The target is a hydrogenase maturation factor from Caballeronia, or possibly one domain of it.

Target sequence: MKRTYAYRGFSIVVETDAAIESSRKTTVGSTDGYFAIVQIATLEGEPITSPVRLTAFGERPFATEADTLMAGHSAGQRIIEDVLNADRDGQSDARK

The site combines a helix, which presents A71, A75, R78, I79 and D82, with a strand running from V52 to L54 and the loops on either side. The binder is a nanobody, numbered sequentially along its chain, with recognition loops CDR1, CDR2 and CDR3.

Starting sequence: QVQLAESGGGLVQAGGSLRLSCAASGRAVIFLEWGWFRQAPGKERDFVAGINGYGNSIYYADSVKGRFTITRDNYKNTLYLQMDSLKPEDTAVYYCKGHTYDSGRGSSADVWGQGTLVTVSS

Predicted structure:
């Protein structure tokens, strides 16, 4: 799934990437997760960052696609805030 | 480059406490994820606890939930792991890991510390 969000003059592109566990599991839910692929672009669609891959924690996938999209959207906003603060010589974490 | 340095490991008796620190230095980056892993000899590296930097969510492995507390200090650019009610099973090398984003480069990277040994005696 792929969603695009506008934020502070940029586009946040979030793609969900289904996690396929290499060890075959038969139990529901433990192999059915998602990673977020987040990229920031101009409103015209030109990428300004490399894609960023997000996990829920410690390289584990998010449990649902909705959580994955939410994480990607929130991370995209955080990245954009950092880019905008860097233009003012701000710290990467100082304003949060 | 960003670098991570762990400290605070040592020998402690079962039931005791330790506080680990992970100090970040080098380039200014954001931590999309910042957390702790541990590895006992001959075992795979296991997740312990983590914080994401965009949702303010905190995660714990089931084996440490209720005993360990992860926190961060943005002023010192340092991640902490408070370990209480320690058990011999907690004996491991503890590693700090960051999934960082560098706005100046427009890219992300995984960074690991060198590890700090925690030994819990019975």

Every structure and binding outcome here is a computational prediction, with no measurement behind it. Each design modifies the incumbent, the best binder so far, and is compared with it.

## Design 1: I30H and E33I

Both substitutions fall in CDR1. I30 packs against target R78, I79 and D82, while E33 hydrogen-bonds to target T55 and rests on F57. With these changes, the binder is predicted to engage the target far less readily. No reliable pose emerges. Losing an aliphatic contact or a hydrogen bond could each be costly, and the pair cannot separate the two.

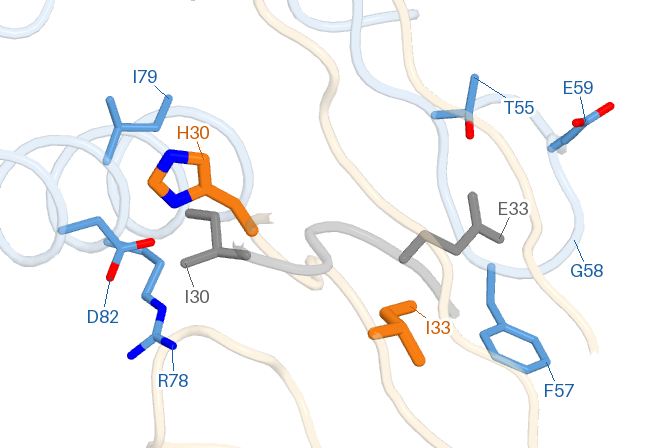
I30H and E33I near target T55, F57, R78, I79 and D82, with old side chains gray, new ones orange and target residues blue, as in all close-ups. Each close-up shows one of several predicted models, with close polar atoms joined by dashes; the text follows the consensus of the predictions, so the two can differ.

## Design 2: L32N and G106F

L32 in CDR1 lies against target L54, and G106 in CDR3 makes a backbone-to-backbone hydrogen bond with target S50. Predicted binding is much looser, and the model cannot place the binder with confidence. Asparagine may suit the nonpolar contact poorly, or phenylalanine may strain a loop that relies on glycine.

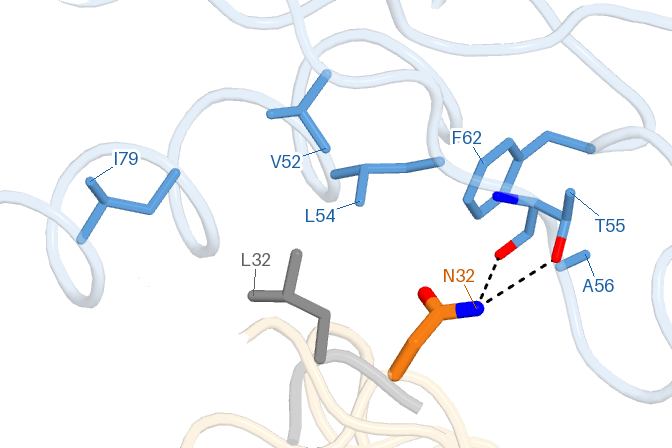
L32N with target V52, L54 and I79.

## Design 3: Y54E

The binder's Y54, in CDR2, spans target L54, A71, S74, A75 and R78. Against the incumbent, the glutamate variant ranks lower for predicted binding.

E54 packs against target R78 and forms a salt bridge with it, but gives up the other contacts. The pose shifts: binder F37 and K97 reach target F57, binder F47 reaches target R60, and binder Y59 leaves F57. An exposed ion pair apparently cannot replace a ring covering a broad patch.

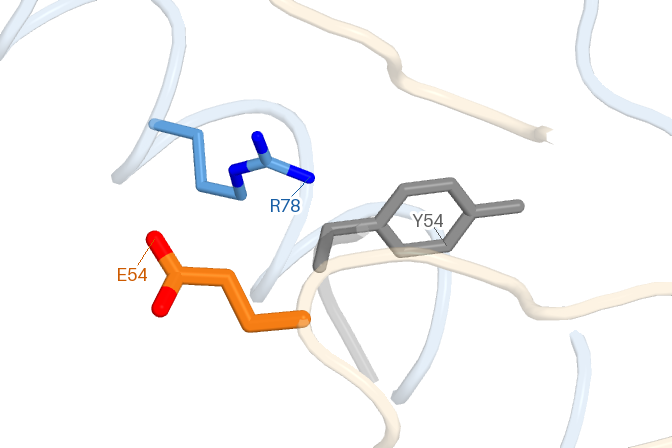
Y54E beside target R78, with the old binder laid onto the new pose.

## Design 4: I30N and L32V

In CDR1, I30 sits on target R78, I79 and D82, and L32 on target L54. The altered binder is expected to bind far less readily, and no dependable pose is found. One side chain becomes polar and the other shorter, so a loss of nonpolar packing is a plausible cause.

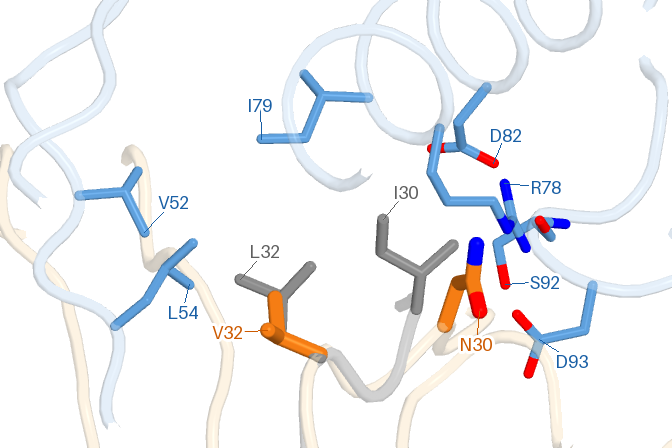
I30N and L32V, laid onto the earlier pose, near target L54, R78, I79 and D82.

## Design 5: K97I and G106I

These CDR3 substitutions replace K97, which forms a salt bridge with target E59, and G106, the backbone partner of target S50. Modelled binding is much looser, with no trustworthy arrangement of the two chains. Isoleucine cannot pair with a carboxylate, and its branched side chain restricts the backbone far more than glycine does. Either effect could be responsible.

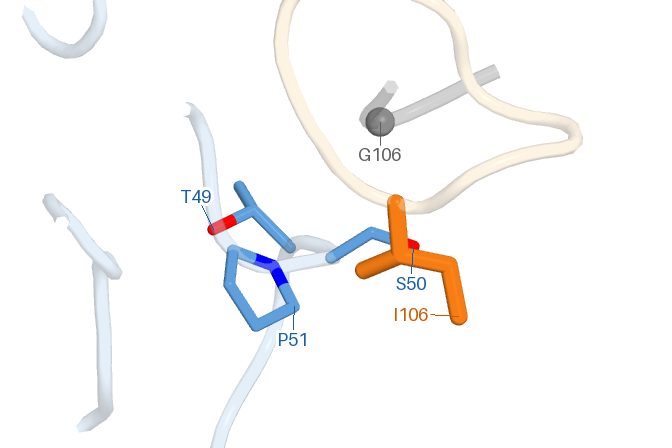
G106I, laid onto the earlier pose, near target T49, S50 and P51.

## Design 6: I30K and G53E

I30 contacts target R78, I79 and D82, while G53 in CDR2 only grazes R78. This variant ranks below the incumbent in predicted binding. On paper, lysine could pair with target D82 and glutamate with R78, but no convincing pose supports either pairing. Complementary charges may fail to repay the cost of shedding their water.

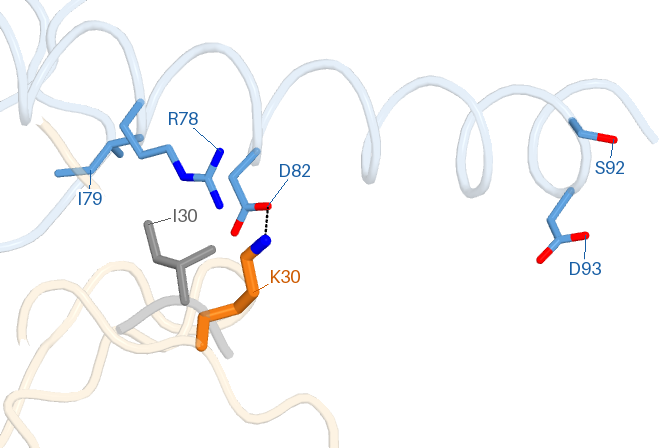
I30K beside target R78, I79 and D82.

## Design 7: Y101F

Y101 in CDR3 packs against target V52 and I79, and the substitution removes only its hydroxyl. The binder is now predicted to bind more readily. F101 keeps both contacts and adds target T49. A purely nonpolar ring probably settles more easily among these aliphatic side chains, with no hydroxyl to satisfy. Y101F is carried forward in the new incumbent.

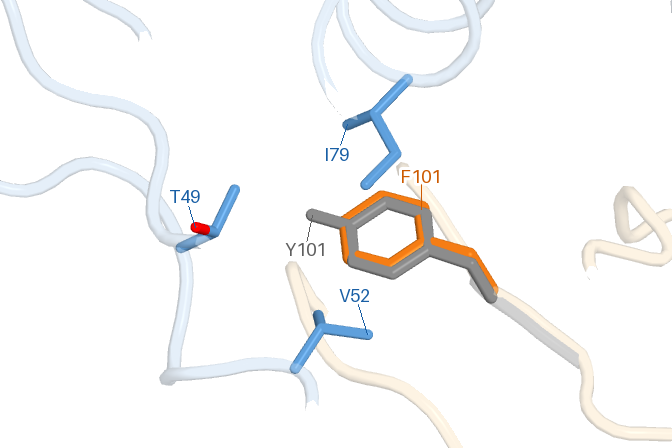
Y101F with target T49, V52 and I79.

## Design 8: L32R

In this incumbent, L32 of CDR1 only brushes target V52, L54 and I79. With arginine there, predicted binding is far looser, and the complex has no well-defined pose. All three target neighbours are hydrophobic, so a long, charged side chain probably finds neither room nor a partner. Even a light contact can tightly limit what a position accepts.

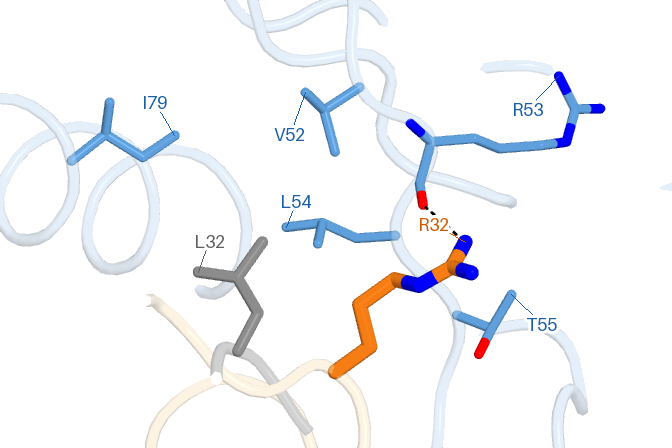
L32R near target V52, L54 and I79.

## Design 9: L32V and N52I

L32 lightly touches target V52, L54 and I79, and N52 in CDR2 just reaches target F57. The variant ranks far below the incumbent for computed binding.

V32 packs on target A75 and I79, and I52 on target F57, F62 and A71, but the pose moves. Binder Y54 leaves target L54 for Q77 and a backbone hydrogen bond to S74, while binder E33 picks up L54. Binder I30 loses target I79, and binder F47 loses target G58. The new packing seems to come at the expense of a better overall fit.

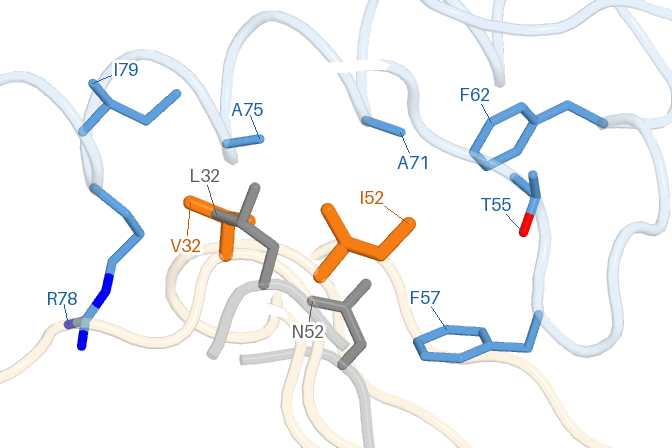
N52I and L32V with target F57, F62, A71, A75 and I79.

## Design 10: G50W and G106N

G50 in CDR2 makes glancing contact with target F57, and G106 bonds to the backbone of target S50. With both glycines replaced, the binder is expected to bind much less readily and has no credible pose. Tryptophan may crowd the interface, or asparagine may disturb CDR3.

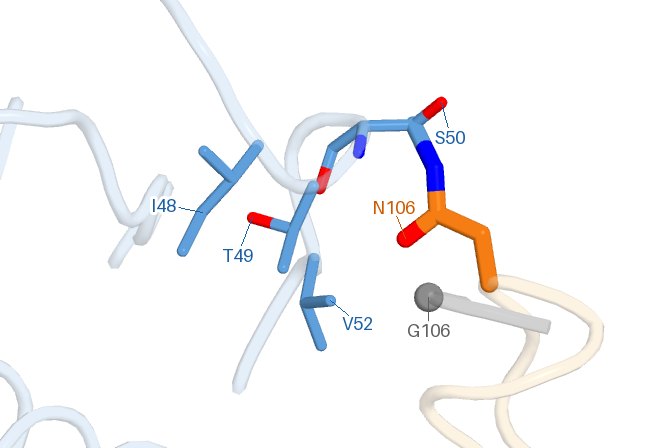
G106N near target I48, T49, S50 and V52.

## Design 11: Y59L and S108R

Y59 in CDR2 rests on target F57, and S108 in CDR3 on target V52. The prediction is for much looser binding, with the binder's placement uncertain. Leucine gives up an aromatic pairing, while arginine brings bulk and charge to a nonpolar contact. Neither can be singled out.

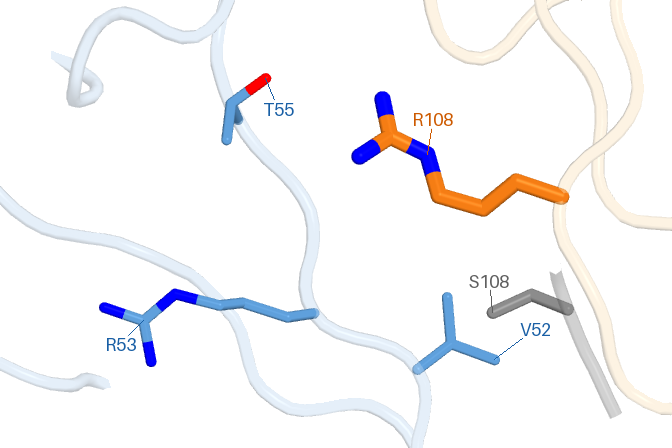
S108R near target V52, R53 and T55.

## Design 12: G106Y

Here G106, the CDR3 residue bonded to the backbone of target S50, changes alone. The variant ranks lower than the incumbent for predicted binding. Y106 keeps that hydrogen bond and adds packing on target T49 and V83, so the contacts do not explain the decline. The loop may prefer a conformation that glycine adopts most easily, which would also fit the paired substitutions to phenylalanine, isoleucine and asparagine.

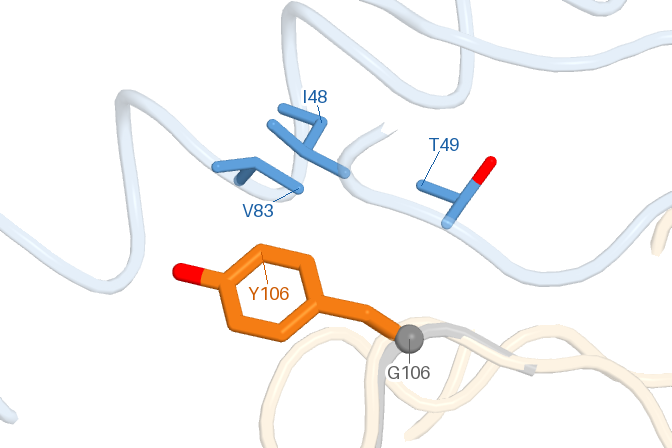
G106Y with target I48, T49 and V83.

## Design 13: I51M

I51 in CDR2 makes no persistent contact with the target. With methionine, the binder is predicted to bind far less readily. M51 has no lasting contact either, but the pose shifts and binder S103 loses its packing on target V83. The effect is presumably indirect: isoleucine may brace the loop from within the nanobody.

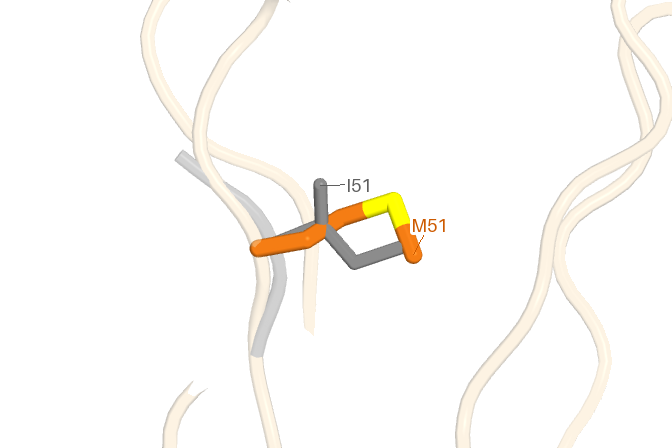
I51M, with the old binder laid onto the new pose and no target residue close enough to draw.

## Design 14: Y54F

This substitution removes the hydroxyl from binder Y54, which covers target L54, A71, S74, A75 and R78. Modelled binding becomes far looser. F54 retains target L54, A71 and A75 but loses the polar S74 and R78.

Together with Y54E, this suggests that the patch needs both a ring and a polar tip. The same chemical change helps at binder position 101, where the surroundings are more uniformly nonpolar.

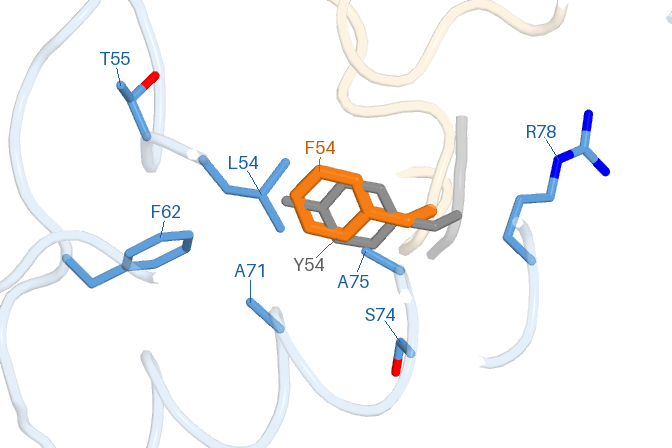
Y54F with target L54, A71, S74, A75 and R78.

## Design 15: I30L and G55I

I30 in CDR1 packs on target R78, I79 and D82, while G55 in CDR2 has no stable contact. The variant ranks above the incumbent for predicted binding.

L30 keeps the same partners, and I55 grazes target S74, although binder S103 loses its hydrogen bond to target D82. Leucine may fit the helix better, or position 55 may add useful surface, but the contacts do not settle which. Both substitutions join the incumbent.

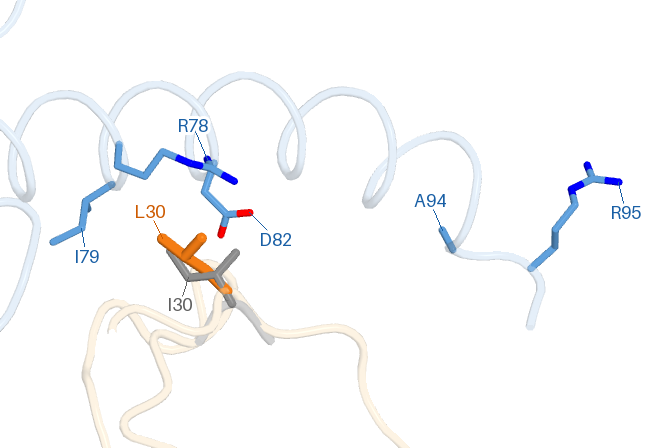
I30L beside target R78, I79 and D82.

## Design 16: L30N and Y59N

L30 lies on target R78, I79 and D82, and Y59 on target F57. With asparagine at both positions, the binder is expected to bind much less readily.

N30 packs against and hydrogen-bonds to target D82 but loses R78 and I79, and N59 hardly reaches target F57. Binder F37 gains F57, while binder L32 loses target I79. The new hydrogen bond seems a poor exchange for so much nonpolar packing.

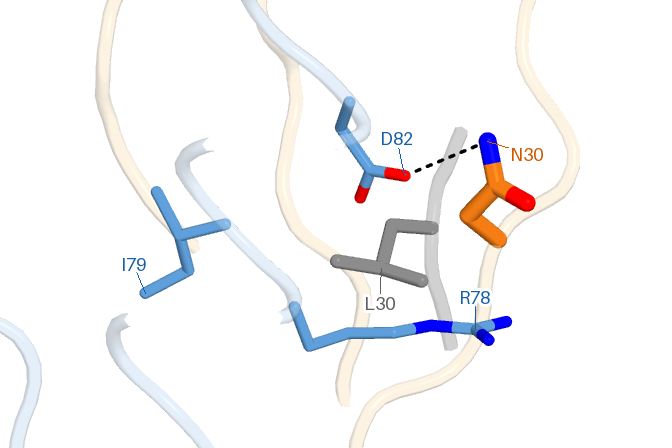
L30N beside target R78, I79 and D82.

## Design 17: G53N and I55L

Within CDR2, G53 skims target R78 and I55 skims target S74. Predicted binding is tighter after these substitutions. N53 hydrogen-bonds to the backbone of target K96, and L55 packs on target M70 and A71. Asparagine offers the backbone a neutral polar partner, and leucine's branching may give it better reach along the helix. Either or both could account for the gain, and both pass into the incumbent.

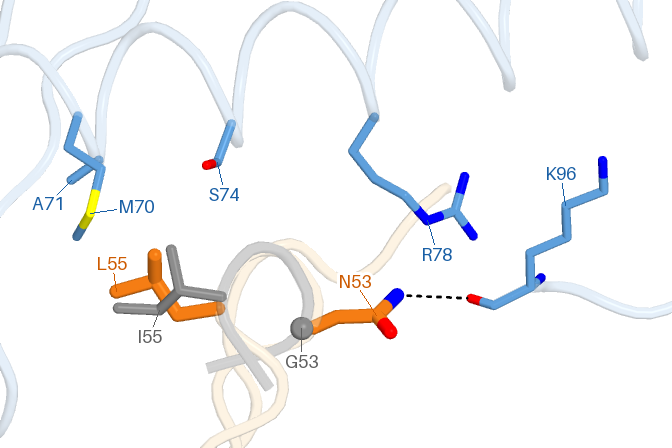
I55L and G53N with target M70, A71, S74, R78 and K96.

## Design 18: R27K and A28G

In CDR1, R27 makes a backbone hydrogen bond to target R95, and A28 lightly touches target D93 and R95. The variant ranks about level with the incumbent for predicted binding. K27 has no lasting contact, G28 only brushes R95, and binder N53 loses its bond to target K96. These bonds to the target's tail may therefore contribute little. The incumbent stays.

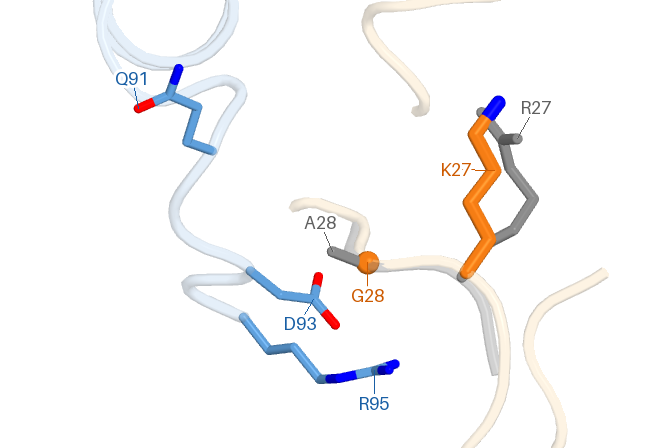
A28G and R27K near target Q91, D93 and R95.

## What the target asks of a binder

The best binder is design 17, which differs from the start by I30L, G53N, G55L and Y101F. Its modelled interface is confident, and its predicted binding is far better than that of the starting design.

Final sequence: QVQLAESGGGLVQAGGSLRLSCAASGRAVLFLEWGWFRQAPGKERDFVAGINNYLNSIYYADSVKGRFTITRDNYKNTLYLQMDSLKPEDTAVYYCKGHTFDSGRGSSADVWGQGTLVTVSS

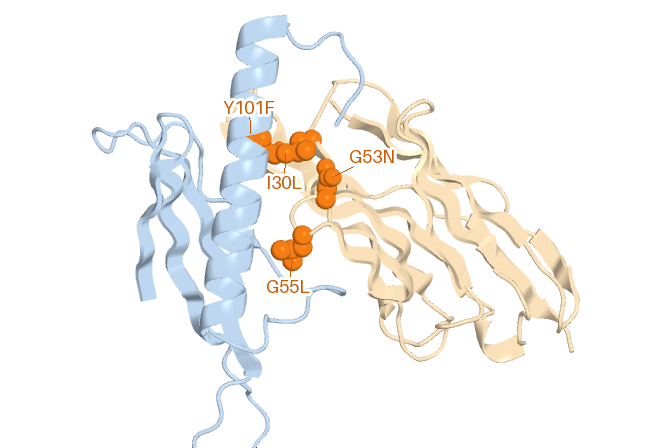
The final complex, with the target pale blue, the binder pale orange and the side chains that differ from the start as orange spheres.

Along the target helix, the predictions favor an aliphatic residue at binder position 30, against R78, I79 and D82, and tyrosine at binder position 54, with its hydroxyl intact. They favor leucine at 32 near target I79, and phenylalanine at 101 among target T49, V52 and I79. Leucine at 55, on target M70 and A71, and asparagine at 53 are supported as a pair.

Elsewhere, the predictions favor keeping binder G106 against the backbone of target S50, and binder I51 as a likely internal support. Binder Y59 on target F57, K97 opposite target E59 and the small S108 on target V52 also look worth keeping, although each is only ever changed alongside another residue.

The changes to avoid, on these predictions, are charge at binder position 32, bulk at 106, and trading broad packing for an isolated hydrogen bond or salt bridge. Added contacts appear useful only when they preserve the fit of the rest of the binder.